# Fitting a helical minibinder to a TIGR00725 family protein

The starting design is a 65-residue minibinder that rests two helices and a loop against its target, a TIGR00725 family protein from Halodesulfovibrio.

Target sequence: MHKHRTRIAIIGAGTCSELAGKTAYEVGLLLAQNGYDIVCGGLGGVMEAACKGCNAGNGISIGILPETELAAANPFVTIPVATGLGNMRNALVIGNAAAAIAVDGEWGTLSEIALAMKTGKTVISIGRWNDLDGVIPVASAEEAIATVLRLFPTHSERN

Starting binder sequence: GKEFSKEELAFLLSVALMDPAKKEKLEKKLKEQGVEIDLDGDLDKLTEEEQEAIIKAIREMEEEQ

Backbone model:
């Protein structure tokens, strides 16, 4: 039987504020340290910061790219996957995750949150979309990971 | 016309982006408004004008169903 670690999707803008970037980095780091893989769109901003944090925690990040070229991936992605599907690839990001964490963002991020919720995925929101019905609003990366651990516990073997 | 909540618009947009036929229809309606939006681009960078064009296009698509 093939085993794989629980994956958490990271959703957010491809260009973000310094604060959102710091938050995304912390989310990636804490997820990696707690035995989760991350999956994202593989591009910049929130996605890049989360992958960088995940690397710092010696974790695995899967970048599902809208383009056909692996070179489009941010430099911190562990496993880039080229699709050529454009924003349609967001269904693959969500479908490969147990839950999603959204860090700030605007309408693009909002549409991904909606897709996740409508397909039955838990969405934890930090910042911009905390007032959206149906998300789990939290104030920090630490609270987001505490929520993930409560809802999607893992028996991580990272010692 | 009818107003959509943010949640409703977000869902309708996500459906339109995921269905090639609906995506093509959305692109056509945006072009009819004289607006070109790269629906495969970064939708977190949409201007207010572009957002309003998308709302109008989605409203028209829903009324045609």
């Amino acid at each position: 039987m093939h085993k794989h670690r629980t994956r958490i999707a990271i959703i957010g803008a491809g260009t973000c504020s310094e604060l959102a970037g710091k938050t995304a980095y912390e989310v990636g780091l804490l997820l990696a340290q707690n035995g989760y893989d991350i999956v994202c769109g593989g591009l910049g901003g929130v996605m890049e910061a989360a992958c960088k944090g995940c690397n710092a925690g010696n974790g695995i990040s899967i970048g599902i790219l809208p383009e056909t070229e692996l070179a489009a991936a941010n430099p911190f992605v562990t496993i880039p996957v080229a699709t050529g599907l454009g924003n349609m690839r967001n269904a693959l990001v969500i479908g490969n995750a147990a839950a999603a964490i959204a860090v700030d963002g605007e309408w693009g991020t909002l549409s991904e949150i909606a897709l996740a919720m409508k397909t039955g995925k838990t969405v934890i929101s930090i910042g911009r979309w905390n007032d959206l019905d149906g998300v789990i609003p939290v104030a920090s990366a630490e609270e987001a990971i505490a929520t993930v651990l409560r809802l999607f516990p893992t028996h991580s073997e990272r010692n | 016309g009818k107003e959509f909540s943010k949640e409703e618009l977000a869902f309708l947009l996500s459906v339109a982006l995921m269905d090639p036929a609906k995506k093509e229809k959305l692109e056509k309606k945006l072009k009819e408004q004289g607006v070109e939006i790269d629906l495969d681009g970064d939708l977190d960078k949409l201007t207010e004008e572009e957002q309003e064009a998308i709302i109008k296009a989605i409203r028209e698509m829903e009324e045609e169903q």

The binder's first helix lies along the target helix bearing Leu110, Ser111 and Lys118. Its loop runs past target Asn87 and sets binder Asp44 against the backbone of target Glu106 through Thr109, while its third helix leans on target Trp107.

All structures and binding outcomes here are computational estimates, and none has been measured. Each round edits the parent sequence, meaning the best design so far, and is judged against it. Edits always refer to binder positions.

## The loop and the neighbouring helices

What happens when D44K reverses a charge in the loop? The edit is predicted to destabilize the complex severely. Binder Asp44 hydrogen-bonds to the backbone of target Glu106, Trp107, Gly108 and Thr109, and to the Thr109 side chain, whereas the lysine variant finds no reliable placement. A target helix begins here, and the exposed NH groups at a helix start welcome a carboxylate. Lysine's side chain cannot accept their hydrogen bonds, which probably explains the loss.

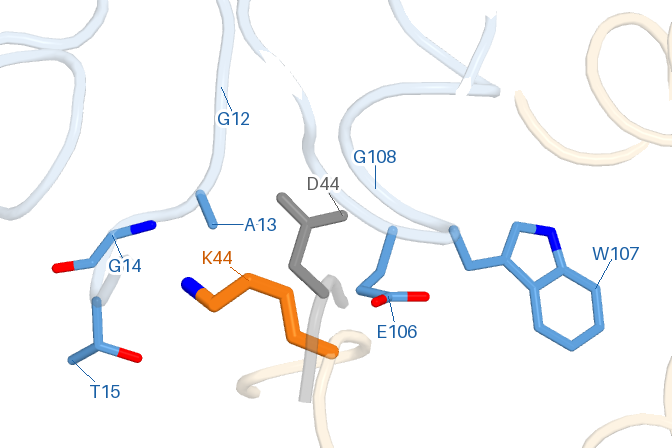
D44K, with the old side chain in gray, the new one in orange, and target residues including Ala13, Glu106, Trp107 and Gly108 in blue. Each close-up shows one of several predicted models, with close polar atoms joined by dashes; the text counts only contacts that most of the models share.

How does the binder take L17G in the first helix, L39K in the loop and I55L in the third helix? Strong destabilization is predicted, with no dependable binding arrangement. In the parent sequence, Leu17 grazes target Met88, the Leu39 backbone bonds to target Asn87, and Ile55 rests on target Trp107. Replacing the two leucines might weaken the binder's own core, but the edits cannot be judged separately.

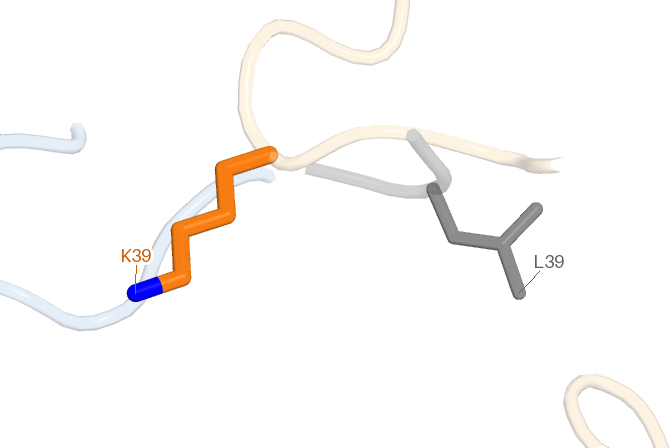
L39K, with the variant overlaid on the earlier design's pose and no target residue near enough to draw.

What about A10S, F11L and S14N, all on the first helix? Together they are predicted to destabilize the complex. The original side chains meet target Leu110, Lys118 and Ser111, respectively, and none of their replacements keeps a lasting contact. The backbone bond between binder Leu43 and target Gly108 also disappears, suggesting that the disturbance reaches the loop.

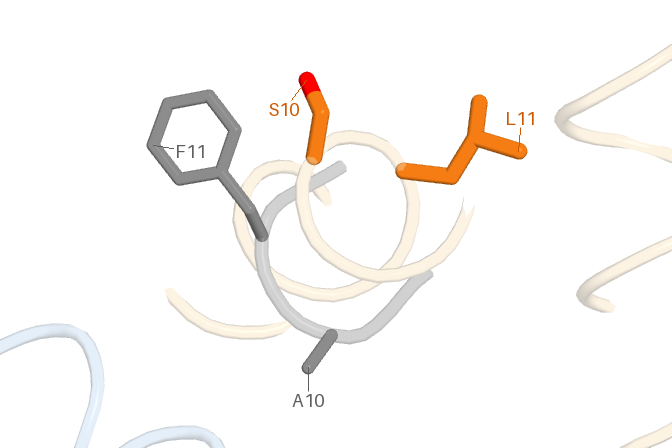
A10S and F11L, with the old binder overlaid on the new pose and no target residue within drawing range.

Suppose K6Q in the first helix accompanies L43A and D44E in the loop: what follows? The complex is predicted to be greatly destabilized, and the binder's position becomes uncertain. Binder Lys6 only brushes target Leu110 and Trp129, but Leu43 and Asp44 both bond to target Gly108. Glutamate keeps the negative charge, so charge alone does not preserve this variant's fit. Its extra length or the lost leucine bulk could be responsible.

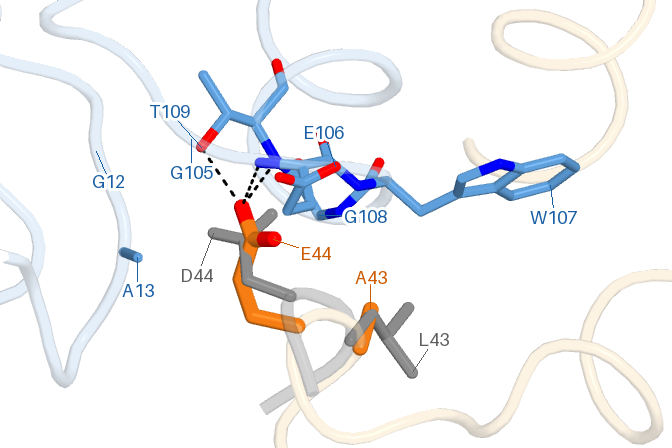
D44E and L43A beside target Gly12, Ala13 and Gly105 through Thr109.

Where do A10S and L13E in the first helix, plus L43I in the loop, lead? They are predicted to destabilize the complex sharply, leaving no trustworthy pose. Binder Ala10 and Leu13 normally sit against target Leu110 and Ser111, while the Leu43 backbone bonds to target Gly108. Burying glutamate in place of leucine may be costly, although the other edits could contribute too.

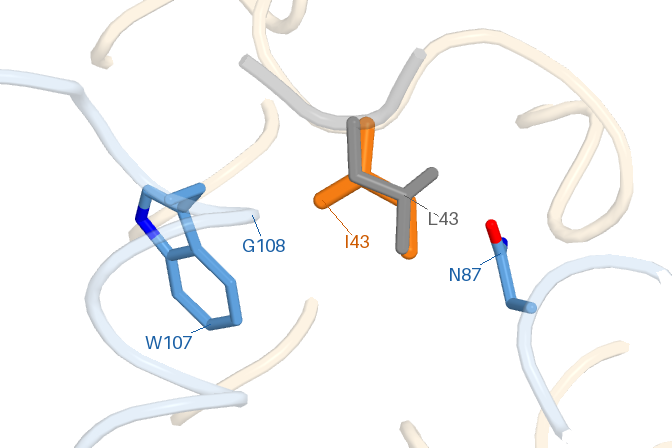
L43I near target Asn87, Trp107 and Gly108.

## The third helix at target Glu106 and Trp107

What does Q51K do on the third helix? It is predicted to stabilize the complex greatly, and this variant becomes the parent sequence. Like the glutamine before it, binder Lys51 lies against target Trp107, but it adds a salt bridge to target Glu106. Lysine seems to suit both neighbours, offering a hydrocarbon stem to the ring and a positive tip to the acid. Binder Leu9 also gains contact with that tryptophan.

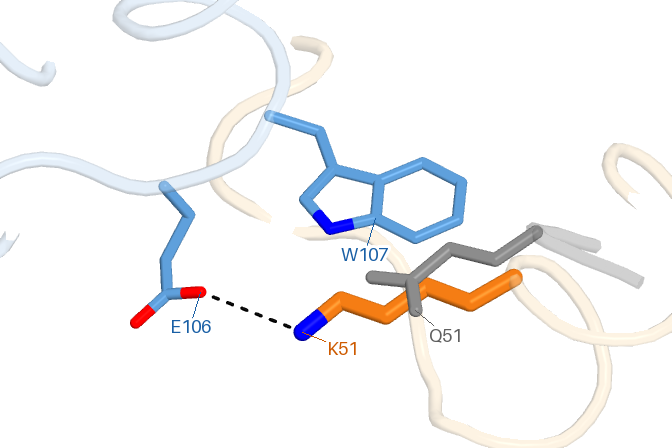
Q51K beside target Glu106 and Trp107.

And I55A, one turn farther along? This edit is predicted to destabilize the complex and is dropped. Binder Ile55 presses against target Trp107, which alanine scarcely reaches. The likely cost is lost nonpolar packing with nothing gained in exchange.

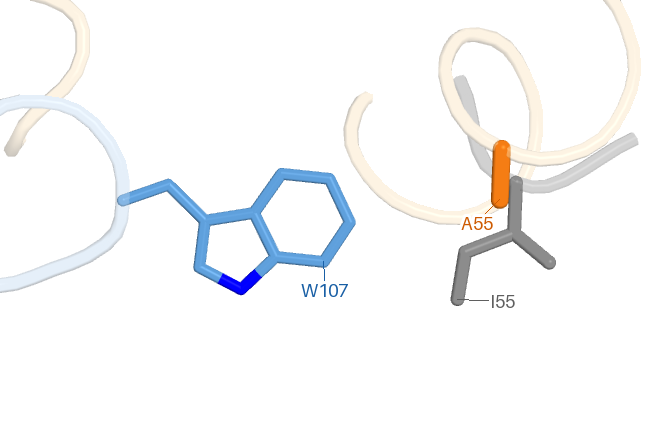
I55A next to target Trp107.

## Along the first helix and across to the loop

How do E7Q, A10G and F11Q fare together on the first helix? They are predicted to stabilize the complex, and all three enter the parent sequence. Binder Gln7 stays against target Leu132 and Asp133, giving up a backbone hydrogen bond but removing a negative charge beside that aspartate. Binder Gly10 and Gln11 make only glancing contacts.

Elsewhere, binder Lys6 settles on target Trp129, though near the like-charged Arg128. Binder Leu9 reaches target Leu110, and binder Leu13 leaves target Ser111. Less repulsion at position 7 or a reseated helix could explain the gain, but no edit is isolated.

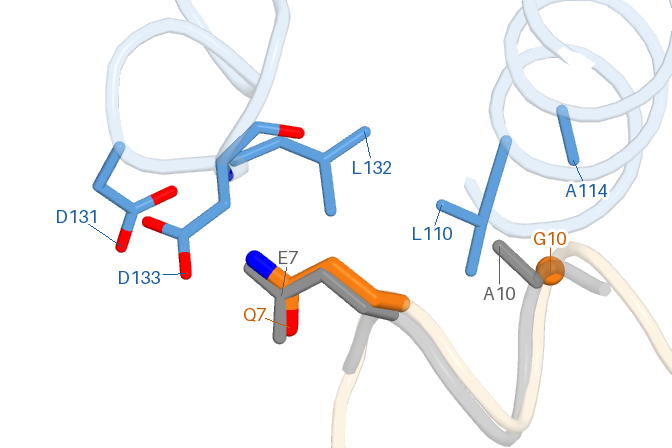
E7Q and A10G with target Leu110, Ala114 and Asp131 through Asp133.

What if D44Q puts a neutral amide in the loop? The prediction is a destabilized complex, so Asp44 stays. Binder Gln44 still bonds to target Glu106, Gly108 and Thr109, but loses the bond to the Trp107 backbone. An amide can accept hydrogen bonds, which may be why it keeps a pose where lysine does not, yet the shorter, charged aspartate appears to fit better.

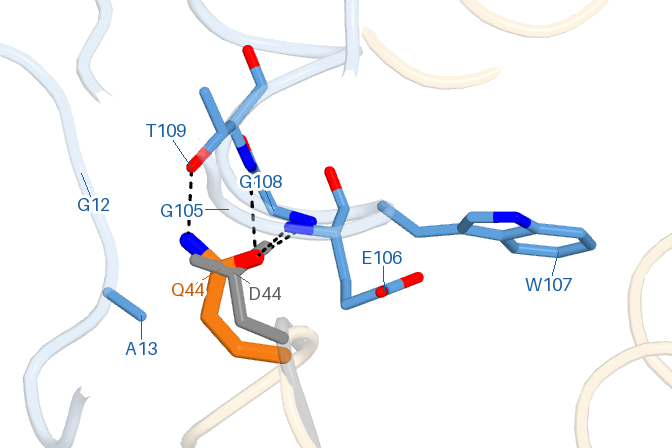
D44Q among target Gly12, Ala13 and Gly105 through Thr109.

What comes of M18L in the first helix, K45V in the loop and K51P in the third helix? This round is predicted to destabilize the complex heavily. Binder Leu18 keeps target Leu115 but loses Met88, binder Val45 gives up a hydrogen bond to target Thr15, and binder Pro51 forfeits the salt bridge to target Glu106. Proline may also distort its helix, consistent with binder Ile54 leaving target Trp107. The binder's Leu43 backbone bond is lost as well.

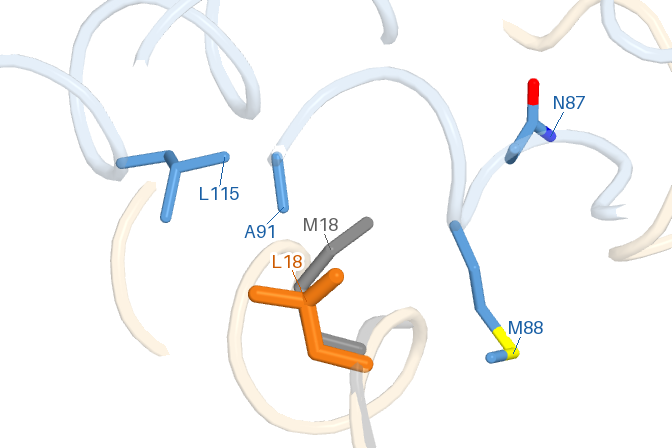
M18L with target Asn87, Met88, Ala91 and Leu115.

How does the interface respond to G10W and L17F in the first helix, combined with K51N? Severe destabilization is predicted, and no convincing pose emerges. Binder Gly10 skims target Leu110, Ser111 and Ala114, while binder Leu17 skims target Met88 and Ser111. Light contact need not mean spare room, so the rings may crowd the target. Asparagine also lacks the charge for a salt bridge to target Glu106.

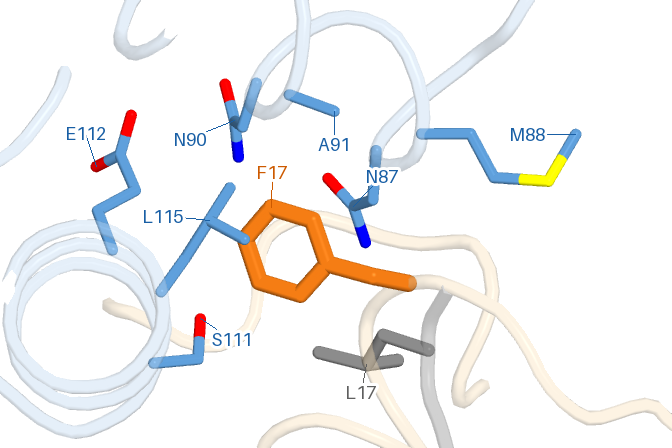
L17F amid target residues including Asn87, Met88, Ser111 and Leu115.

What is the effect of combining K6Q, G10I and L43A? These are predicted to destabilize the complex greatly, with the binder's placement unresolved. In this parent sequence, Lys6 rests on target Trp129 and forms a salt bridge with target Asp131, which glutamine cannot do. Isoleucine adds bulk facing the target helix, and alanine may loosen the loop where it bonds to target Gly108. Any of these could matter.

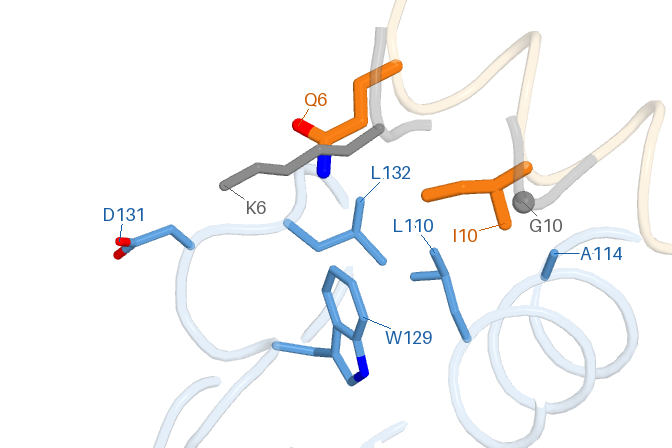
K6Q and G10I near target Leu110, Ala114, Trp129, Asp131 and Leu132.

What should we expect from M18P at the end of the first helix, with L39Y and K45E in the loop? Predicted stability is about the same, and the parent sequence stands. Binder Pro18 loses target Met88 and Leu115, and binder Glu45 only grazes target Thr15. Binder Tyr39 keeps the bond to target Asn87, which uses the binder's backbone. New contacts may compensate: binder Val15 meets target Asn87 and Met88, and binder Gln7 meets target Met117.

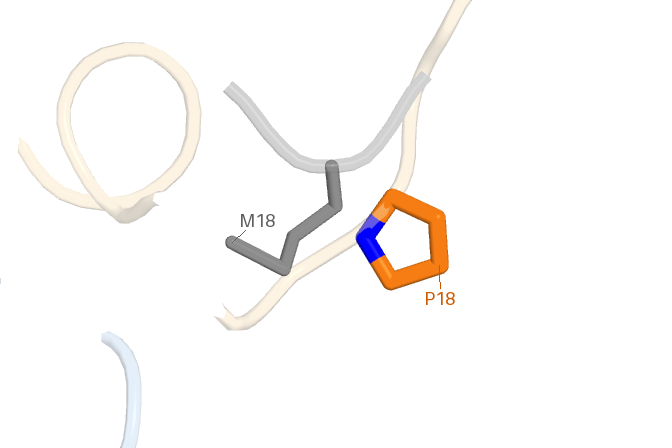
M18P, with the old binder superimposed on the new pose and no target residue close enough to show.

Does G41E in the loop shift the balance? It is predicted to leave stability essentially unchanged and is not kept. The backbone bond from binder Gly41 to target Asn87 goes, and the new carboxylate lies near target Glu67. Fresh packing by binder Leu17, Met18 and Leu43, against target Asn87, Ala91 and Gly108 respectively, may offset those costs.

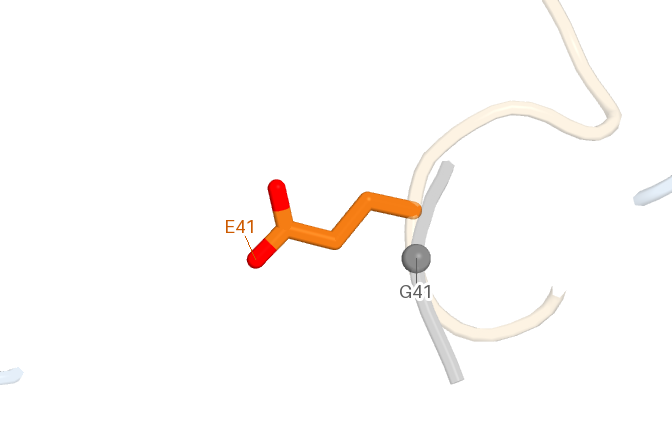
G41E, with no target residue near enough to appear.

What does a positive charge from Q7R bring to the first helix? No appreciable change in stability is predicted, so Gln7 remains. The arginine forms a salt bridge with target Asp133 but loses glutamine's contact with target Leu132. Exposed charge pairs compete with water, and this one may only repay the lost packing.

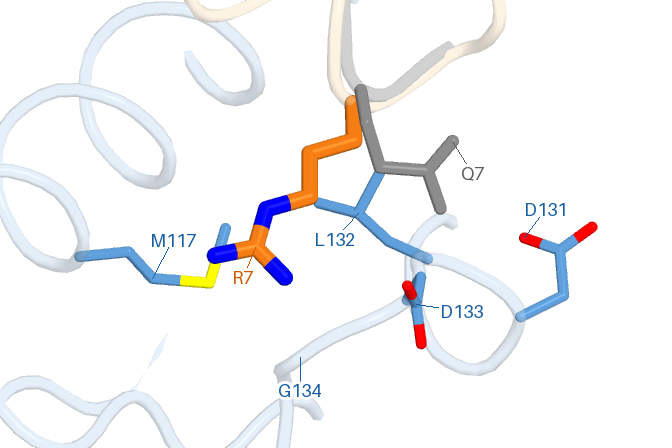
Q7R with target Met117 and Asp131 through Gly134.

And a negative charge one turn along, from G10E? The edit is predicted to destabilize the complex strongly. Binder Glu10 hardly engages target Leu110 and Leu132, while binder Lys6 loses target Trp129, binder Ser14 loses target Leu115, and binder Leu43 loses its bond to target Gly108. Such scattered losses suggest that a larger, charged side chain here pushes the binder out of position.

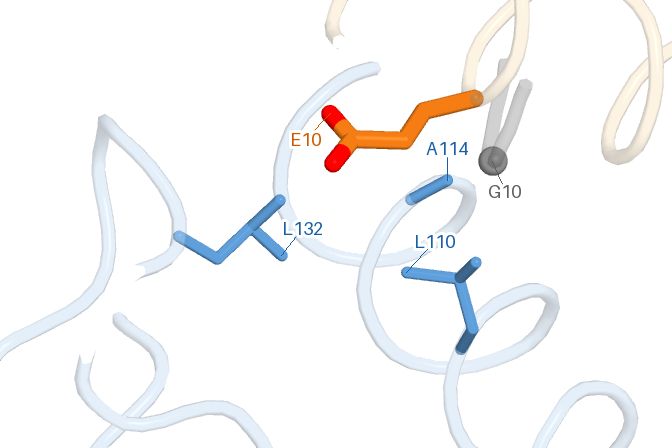
G10E facing target Leu110, Ala114 and Leu132.

## Around target Asn87, Trp107 and Gly108

How do L9I and M18Q in the first helix work with I55Y in the third? The trio is predicted to stabilize the complex and is carried forward. Binder Gln18 retains methionine's contacts with target Met88 and Leu115 and adds a hydrogen bond to the target's Asn87 backbone. Binder Ile9 keeps target Trp107 but loses Leu110, and binder Tyr55 only brushes the tryptophan.

Binder Gln7 and Ser14 also gain bonds to the backbone of target Asp133 and Ser111, respectively, and binder Leu13 returns to that serine. These gains may outweigh the lighter contact at position 55, though no single edit can take the credit.

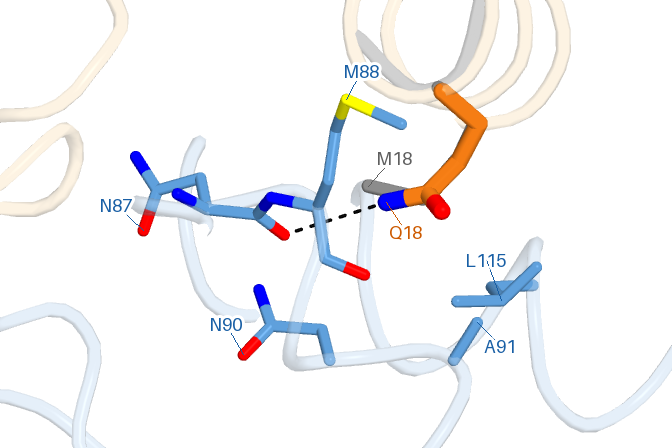
M18Q beside target Asn87, Met88, Asn90, Ala91 and Leu115.

What happens when D42L, D44Y and L46F make the loop more hydrophobic? A large destabilization is predicted, with no settled pose. Binder Asp42 only skirts target Gly14 and Thr15, and binder Leu46 lies against target Trp107. Tyrosine is unlikely to reproduce the compact hydrogen bonding of binder Asp44, making D44Y the leading suspect given the single edits at that position.

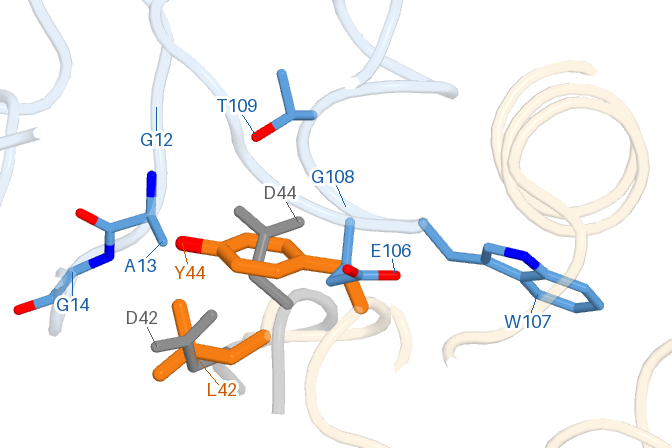
D44Y and D42L, overlaid on the earlier design's pose, near target Gly12 through Gly14 and Glu106 through Thr109.

How does the loop handle D40T, G41P and L43N? They are predicted to destabilize the complex severely, and the binder cannot be placed reliably. In the parent sequence, Asp40 touches target Gly86, both Asp40 and Gly41 bond to target Asn87, and Leu43 bonds to target Gly108. Proline restricts the backbone and asparagine removes hydrophobic bulk, so the loop may lose the shape these bonds require.

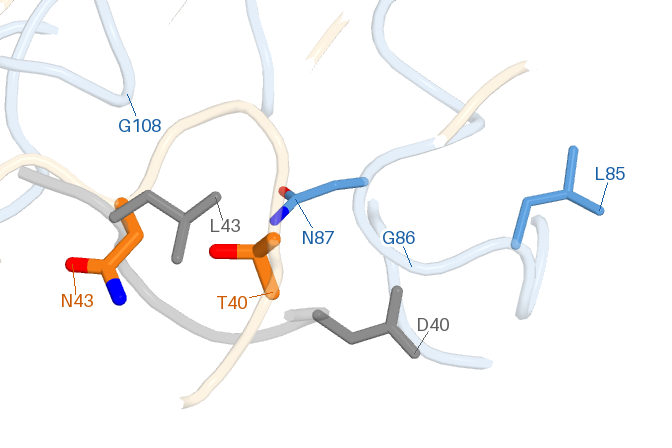
D40T and L43N, overlaid on the earlier design's pose, near target Leu85, Gly86, Asn87 and Gly108.

## The whole interface

The best design carries E7Q, L9I, A10G, F11Q, M18Q, Q51K and I55Y, and is predicted to form a much more stable complex than the starting design.

Final binder sequence: GKEFSKQEIGQLLSVALQDPAKKEKLEKKLKEQGVEIDLDGDLDKLTEEEKEAIYKAIREMEEEQ

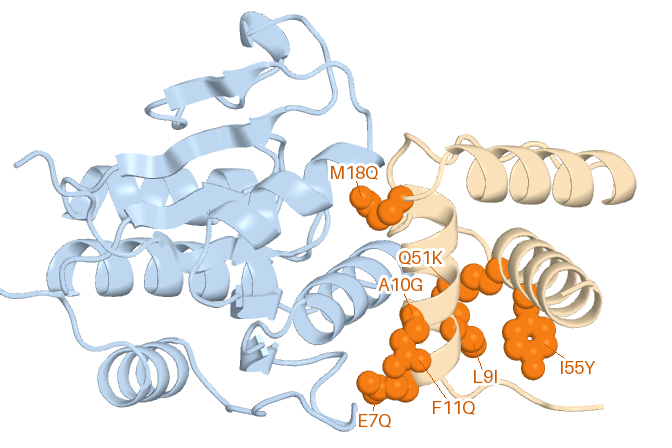
The final complex, with the target in pale blue, the binder in pale orange and side chains that differ from the start as orange spheres.

The predictions favor a binder anchored by Asp44, whose short carboxylate meets the backbone of target Glu106 through Thr109. The surrounding loop should present its backbone to target Asn87 and Gly108. Keeping binder Leu43 is prudent, although it is only ever replaced alongside other edits. Target Trp107 is best surrounded by nonpolar groups, here binder Ile9, Leu13, Leu46 and Ile54 and the stem of Lys51. That lysine also pairs with target Glu106 and gives the clearest predicted gain from a single edit.

On the first helix, the favored design has Lys6 beside target Trp129 and Asp131, a very small residue at position 10, and polar side chains at 7, 14 and 18 that bond to the target's backbone. Positions 7, 18, 39, 41 and 45 allow some variation. The predictions argue against replacing Asp44, putting bulk or negative charge at position 10, trimming position 55 to alanine, and combining edits that remove the charge at 51 or remodel the loop around Leu43.